# Nanobody swaps against a Berkelbacteria guanylate kinase-like protein

The target was a guanylate kinase-like domain-containing protein from a Berkelbacteria bacterium.

Target sequence: MKPVPVLVVGPSGVGKNVIIDRIVPMFPNLEFYKTTTTRPQRTPGEDKYHFVSEEAFTRLIEAGAFLEWEEFDHHRYGTQIRHLREILDRGQYPVPRSAIDVRGVVSYKRTFPGTLAIFIAYESLGDMPDRLRRTRPMMTEQDIAGRLAIAQREMEQQDVCEATVINRAGKLDEAVEEVAQIIEHHLGLRRHSASGSVPGTQGGA

Starting nanobody, numbered sequentially along the chain: QVQLQESGGGLVQPGGSLRLSCAASGTLFRFSKMGWYRQAPGKERELVASIFPSGSTNYAESVEGRFTISRDNVKNTLYLQMNSLKPEDTAMYYCRDFFSKSWGQGTQVTVSS

All structures and binding outcomes here were predicted by computation, and none was measured.

## CDR1 and its neighboring loops

Step 1 changed the binder's Phe31 to Leu in CDR1, a swap the calculation strongly disfavored. Phe31 had formed a backbone-to-backbone hydrogen bond with the target's Thr164 and rested against Val165, Glu178 and Ile182. The variant could not be placed reliably, so the cause remained unclear. Leucine keeps the same backbone groups but covers less surface, which may have mattered in this starting design.

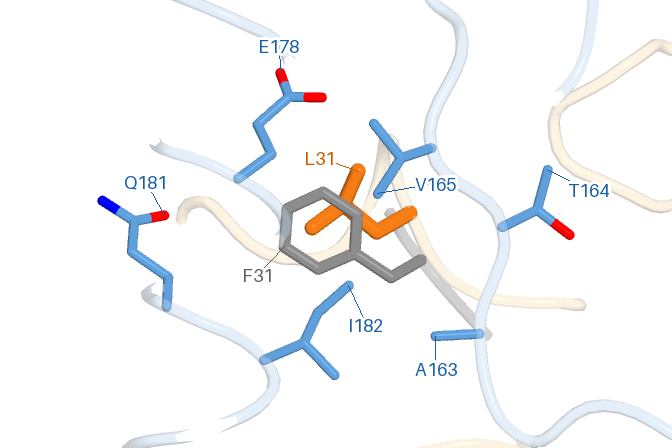
Phe31 to Leu near Thr164, Val165, Glu178 and Ile182, with the old side chain in gray, the new one in orange and target residues in blue. In every panel, a dashed line is a polar contact in that particular model; only those that persist from model to model count as bonds in the text.

Step 2 combined Phe52 to Trp in CDR2 with Phe99 to Arg in CDR3 and was far inferior by the score. Phe52 had lain against the target's Gln158 and Asp159, and Phe99 against Leu116, Glu162, Ala163, Ile182 and His186. No dependable pose emerged. A charge on that largely nonpolar patch was a plausible liability, as was the larger ring at 52.

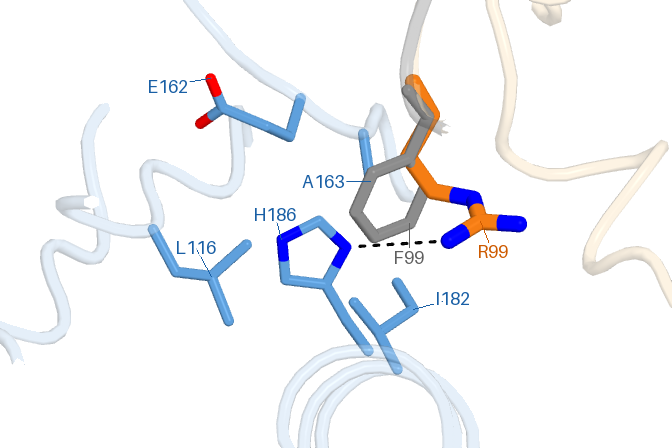
Phe99 to Arg beside the target's Leu116, Glu162, Ala163, Ile182 and His186.

In step 3, Thr27 to Ser in CDR1, with Phe52 to His and Pro53 to Gln in CDR2, was disfavored. Thr27 had only grazed the target's His185, whereas Pro53 had sat against Thr164. Removing proline may have loosened CDR2, but the pose was uncertain and no single swap could be blamed.

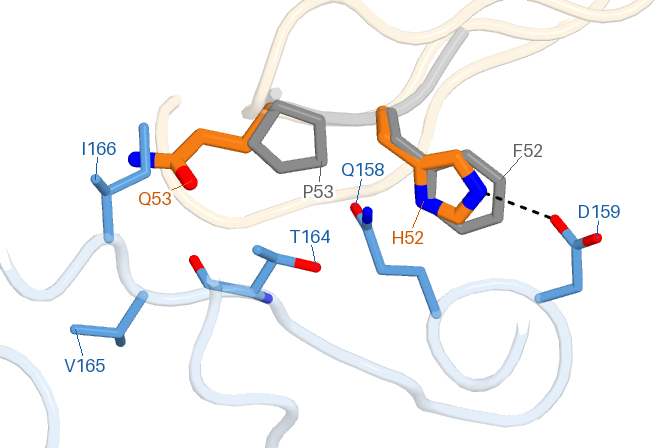
Phe52 to His and Pro53 to Gln near the target's Gln158, Asp159 and Thr164.

Step 4 paired Phe31 to Val with Pro53 to Lys, and the calculation disfavored it heavily. Both original residues had met the target's strand at Thr164. Valine branches next to the backbone and lysine is long and charged, so either might have disturbed that contact, though no trustworthy pose was available to show it.

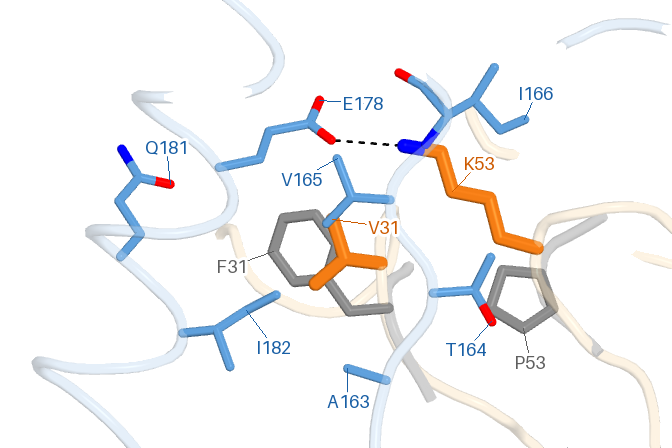
Phe31 to Val and Pro53 to Lys around the target's Thr164, Val165 and Ile182.

Step 5, Leu28 to Ile in CDR1, proved far inferior by the score. Leu28 had nestled against Ile182 and His185 on a target helix, and the variant found no convincing placement. The two side chains are isomers, which suggested that shape mattered here beyond hydrophobicity.

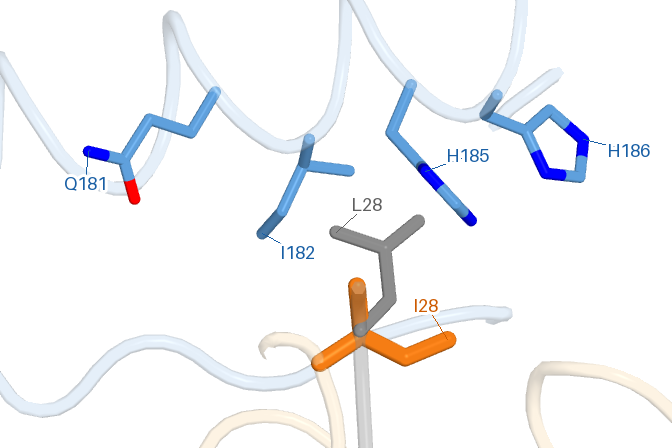
Leu28 to Ile beside the target's Gln181, Ile182 and His185.

Step 6 introduced Phe31 to Asn and, in CDR3, Phe98 to Tyr. The calculation favored the pair, and it became the best design so far. Asn31 retained the backbone pairing with the target's Thr164 and the contact with Ile182. It gave up Val165 but added hydrogen bonds to the Thr164 backbone and to Glu178, as suits a small amide beside an exposed strand edge.

Elsewhere, the binder's Leu28 gained the target's Gln181, and its Phe99 exchanged Leu116 for His185. Neither residue at binder position 98 touched the target consistently. Asn31 was thus the likelier contributor, although it was not tested alone.

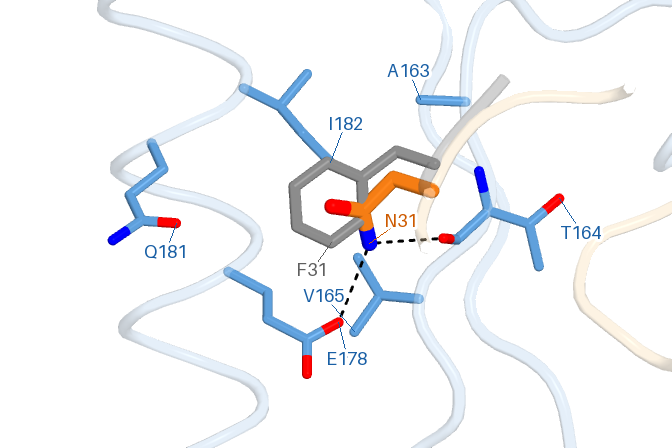
Phe31 to Asn among the target's Thr164, Val165, Glu178 and Ile182.

## The contacts along the target's helix and strand

Step 7 made Leu28 to Tyr and Arg30 to Asn in CDR1, plus Ser56 to Thr in CDR2. Against the best design so far, it was much inferior by the score. Tyr28 still reached the target's Gln181 and His185 but lost Ile182. Arg30 had formed a salt bridge with Glu178, albeit near the like-charged Arg168 of the target, while Asn30 merely brushed Thr164. Thr56 made firmer contact with Met155. The two CDR1 losses probably outweighed that gain.

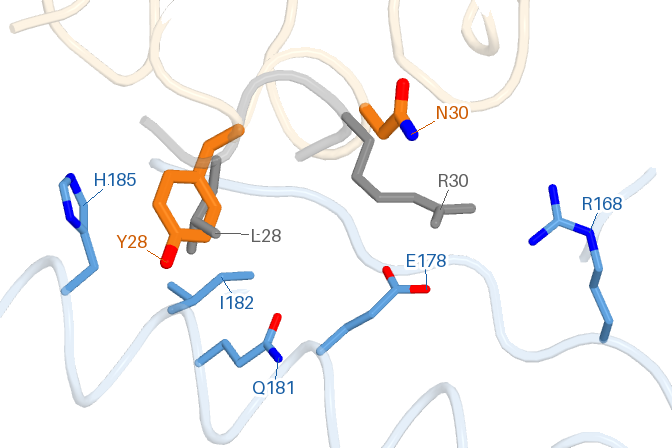
Leu28 to Tyr and Arg30 to Asn near the target's Arg168, Glu178, Ile182 and His185.

Phe99 to Trp, the only swap in step 8, was strongly disfavored. Tryptophan kept the contacts with the target's Glu162, Ala163, Ile182 and His186 and lost only His185. That small difference did not explain so large a drop, but the double ring may have been too bulky for the site.

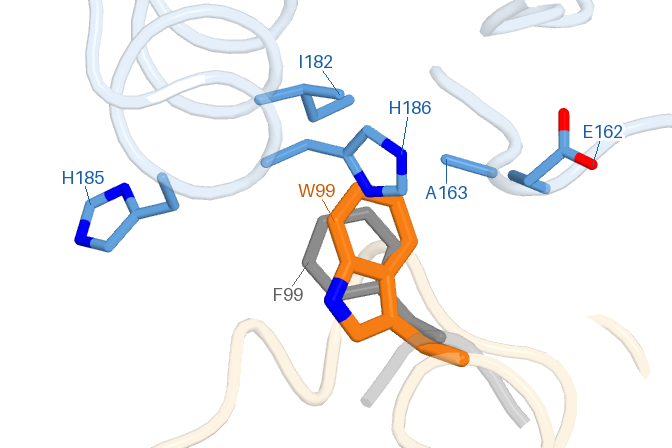
Phe99 to Trp against the target's Glu162, Ala163, Ile182, His185 and His186.

Step 9 combined Asn31 to Pro with Phe99 to Pro and came out far inferior by the score, with no reliable pose. Proline has no backbone NH and no side-chain amide, so it could not have reproduced all of Asn31's hydrogen bonds. At 99, it offered much less surface to the target's Ala163 and Ile182.

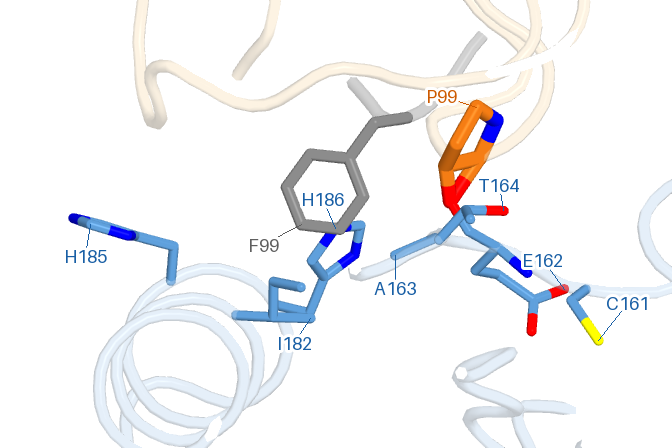
Phe99 to Pro near the target's Glu162, Ala163, Ile182 and His186.

The calculation disfavored step 10, Asn31 to Met. Methionine preserved the backbone pairing with the target's Thr164 and lay against Val165, Glu178 and Ile182. Asparagine's two additional hydrogen bonds disappeared, as did the bond from the binder's Ser54 to the target's Gln158. The longer side chain may have shifted the binder enough to disturb CDR2.

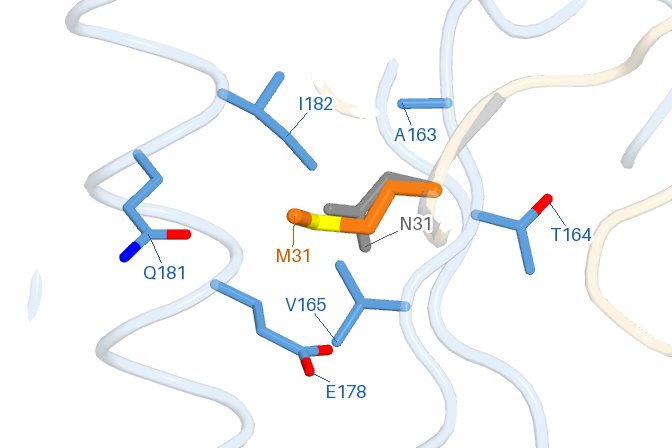
Asn31 to Met among the target's Thr164, Val165, Glu178 and Ile182.

Step 11 joined Asn31 to Tyr with Ser56 to Arg and was inferior by the score. Tyr31 kept the backbone pairing, touched the target's Val165, Glu178 and Ile182, and traded asparagine's extra hydrogen bonds for one to Gln181. Arg56 formed a salt bridge with Asp159, where serine had only skimmed Met155. The binder's Leu28 and Phe99 reverted to their starting contacts, hinting that a ring at 31 undid the adjustment seen in step 6.

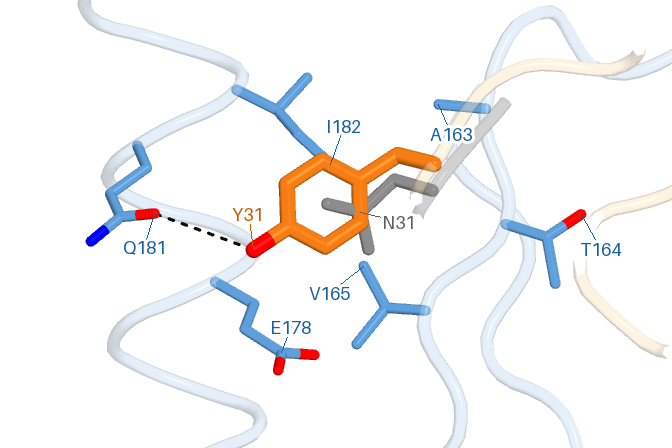
Asn31 to Tyr beside the target's Thr164, Glu178, Gln181 and Ile182.

Step 12 made three CDR1 swaps, Leu28 to Ile, Ser32 to Asn and Lys33 to Arg, which together were heavily disfavored. Ser32 had had no stable contact, while Lys33 had formed a salt bridge with the target's Asp159. The variant's placement was uncertain. Ile28 had already been costly alone and might have sufficed to explain the result.

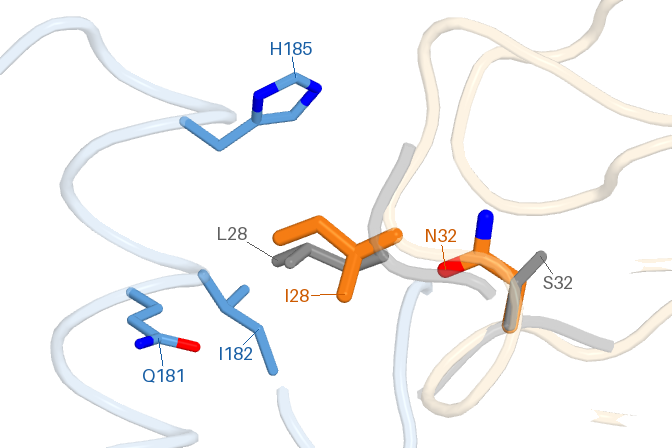
Leu28 to Ile and Ser32 to Asn, with the target's Gln181, Ile182 and His185.

In step 13, Asn31 to Ser, Ser54 to Arg in CDR2 and Phe99 to Lys gave a design far inferior by the score. These swaps shortened the side chain bonded to the target's Thr164 and Glu178, replaced the hydroxyl facing Gln158, and brought a charge toward Ile182. Without a credible pose, their effects could not be separated.

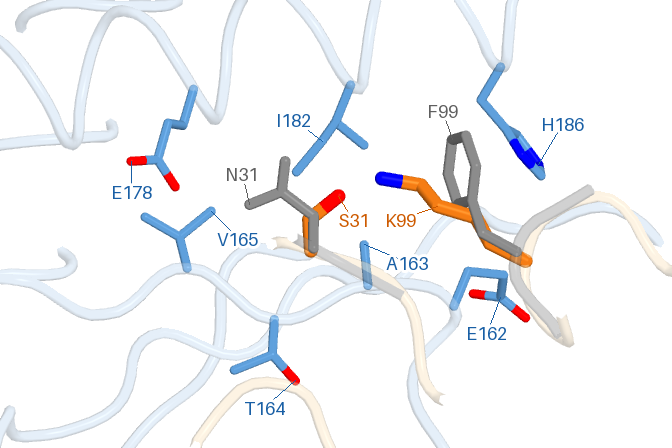
Phe99 to Lys and Asn31 to Ser, with the variant laid onto the earlier design's pose, near the target's Glu162, Thr164, Glu178 and Ile182.

## CDR2 and the adjoining contacts

Step 14 changed Ser54 to Thr, which the calculation favored, and the swap was carried forward. Threonine maintained the hydrogen bond to the target's Gln158 and added close contact with both Gln158 and Ile166. Its extra methyl group probably filled a small space without displacing the hydroxyl.

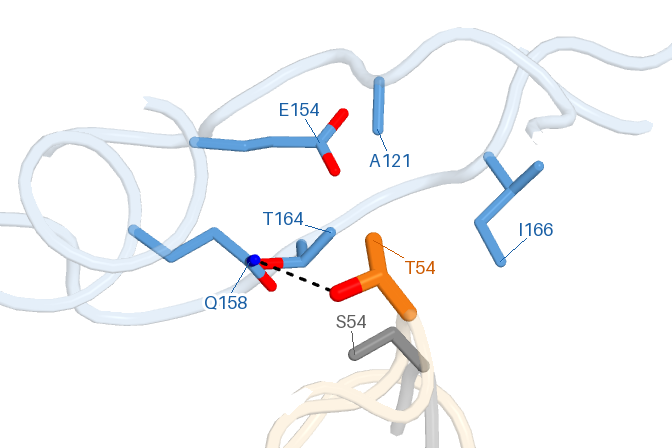
Ser54 to Thr beside the target's Gln158 and Ile166.

Step 15 combined Phe52 to Val, Ser56 to Arg and Phe99 to Leu. It was superior by the score and became the best design so far. Phe52 had by then covered the target's Met155, Gln158 and Asp159, whereas Val52 touched only Gln158. Ser56 had rested on Met155, while Arg56 lay along Glu156, Gln158 and Asp159 and formed salt bridges with both acids. The smaller valine may have made room for it.

Leu99 kept Phe99's contacts except His185 and added a backbone hydrogen bond to His186. The binder's Lys33 exchanged its Asp159 salt bridge for hydrogen bonds to the backbones of Asp159 and Glu162, and its Leu28 lost Gln181. The gain belonged to the three swaps jointly.

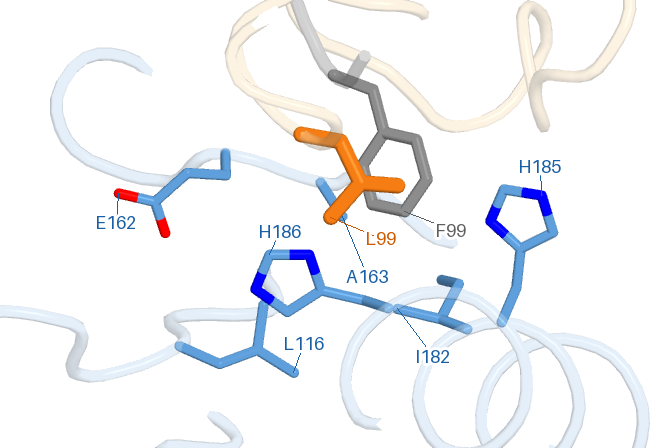
Phe99 to Leu near the target's Glu162, Ala163, Ile182 and His186.

Step 16, Asn31 to Leu, was about level by the score, and Asn31 was retained. Leucine kept the backbone pairing with the target's Thr164 and rested against Glu178 and Ile182, while the binder's Leu28 regained Gln181. Asparagine's extra hydrogen bonds were therefore dispensable here. The contrast with step 1 suggested that tolerance at 31 depended on the rest of the interface.

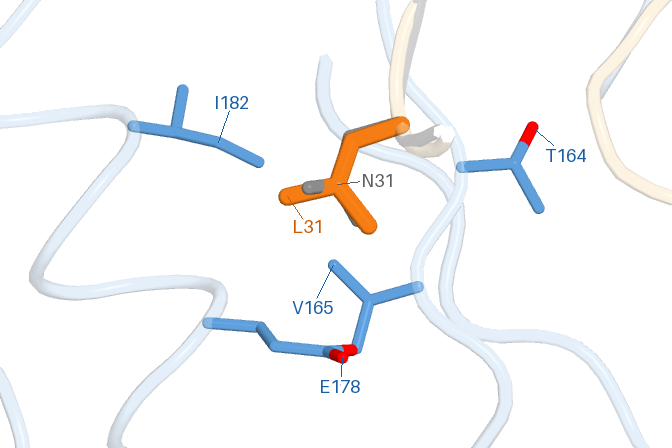
Asn31 to Leu among the target's Thr164, Val165, Glu178 and Ile182.

## What the predictions favored

The best design overall came from step 15 and carried Asn31, Val52, Thr54, Arg56, Tyr98 and Leu99. It was far superior to the start by the score, and its interface was predicted with confidence.

Final nanobody: QVQLQESGGGLVQPGGSLRLSCAASGTLFRNSKMGWYRQAPGKERELVASIVPTGRTNYAESVEGRFTISRDNVKNTLYLQMNSLKPEDTAMYYCRDYLSKSWGQGTQVTVSS

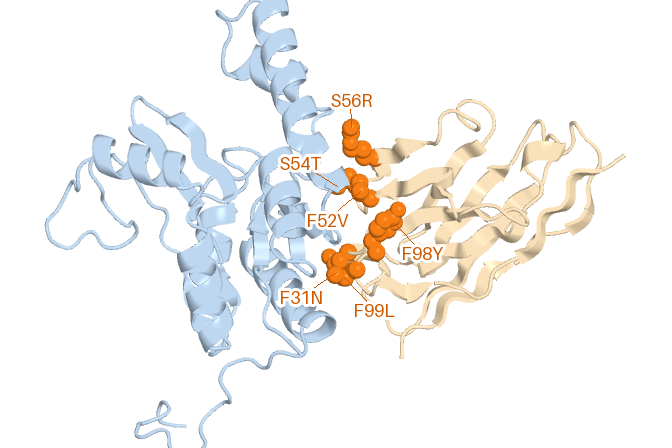
The final complex, with the target in pale blue, the binder in pale orange and side chains that differ from the start as orange spheres.

The predictions favored a binder that paired its backbone at position 31 with the target's Thr164. Asparagine suited that position, and leucine, of similar size, matched it in the final background. Around the target's Ile182, His185 and His186, the best design used leucines at binder positions 28 and 99. Toward the acidic stretch from Glu156 to Glu162, it presented Arg56 and Lys33, with a small Val52 alongside and Tyr98 against Glu162. The binder's Thr54 supplied a hydroxyl for Gln158 and nonpolar contact for Ile166, while its Pro53 covered Thr164.

The clearest swaps to avoid were isoleucine at 28, tryptophan at 99 and methionine at 31, each disfavored alone, along with leucine at 31 in the starting background. Charge or proline at 99, tyrosine at 28 or 31, and the loss of Arg30 or Pro53 appeared only in disfavored combinations, so the predictions argued against them less firmly.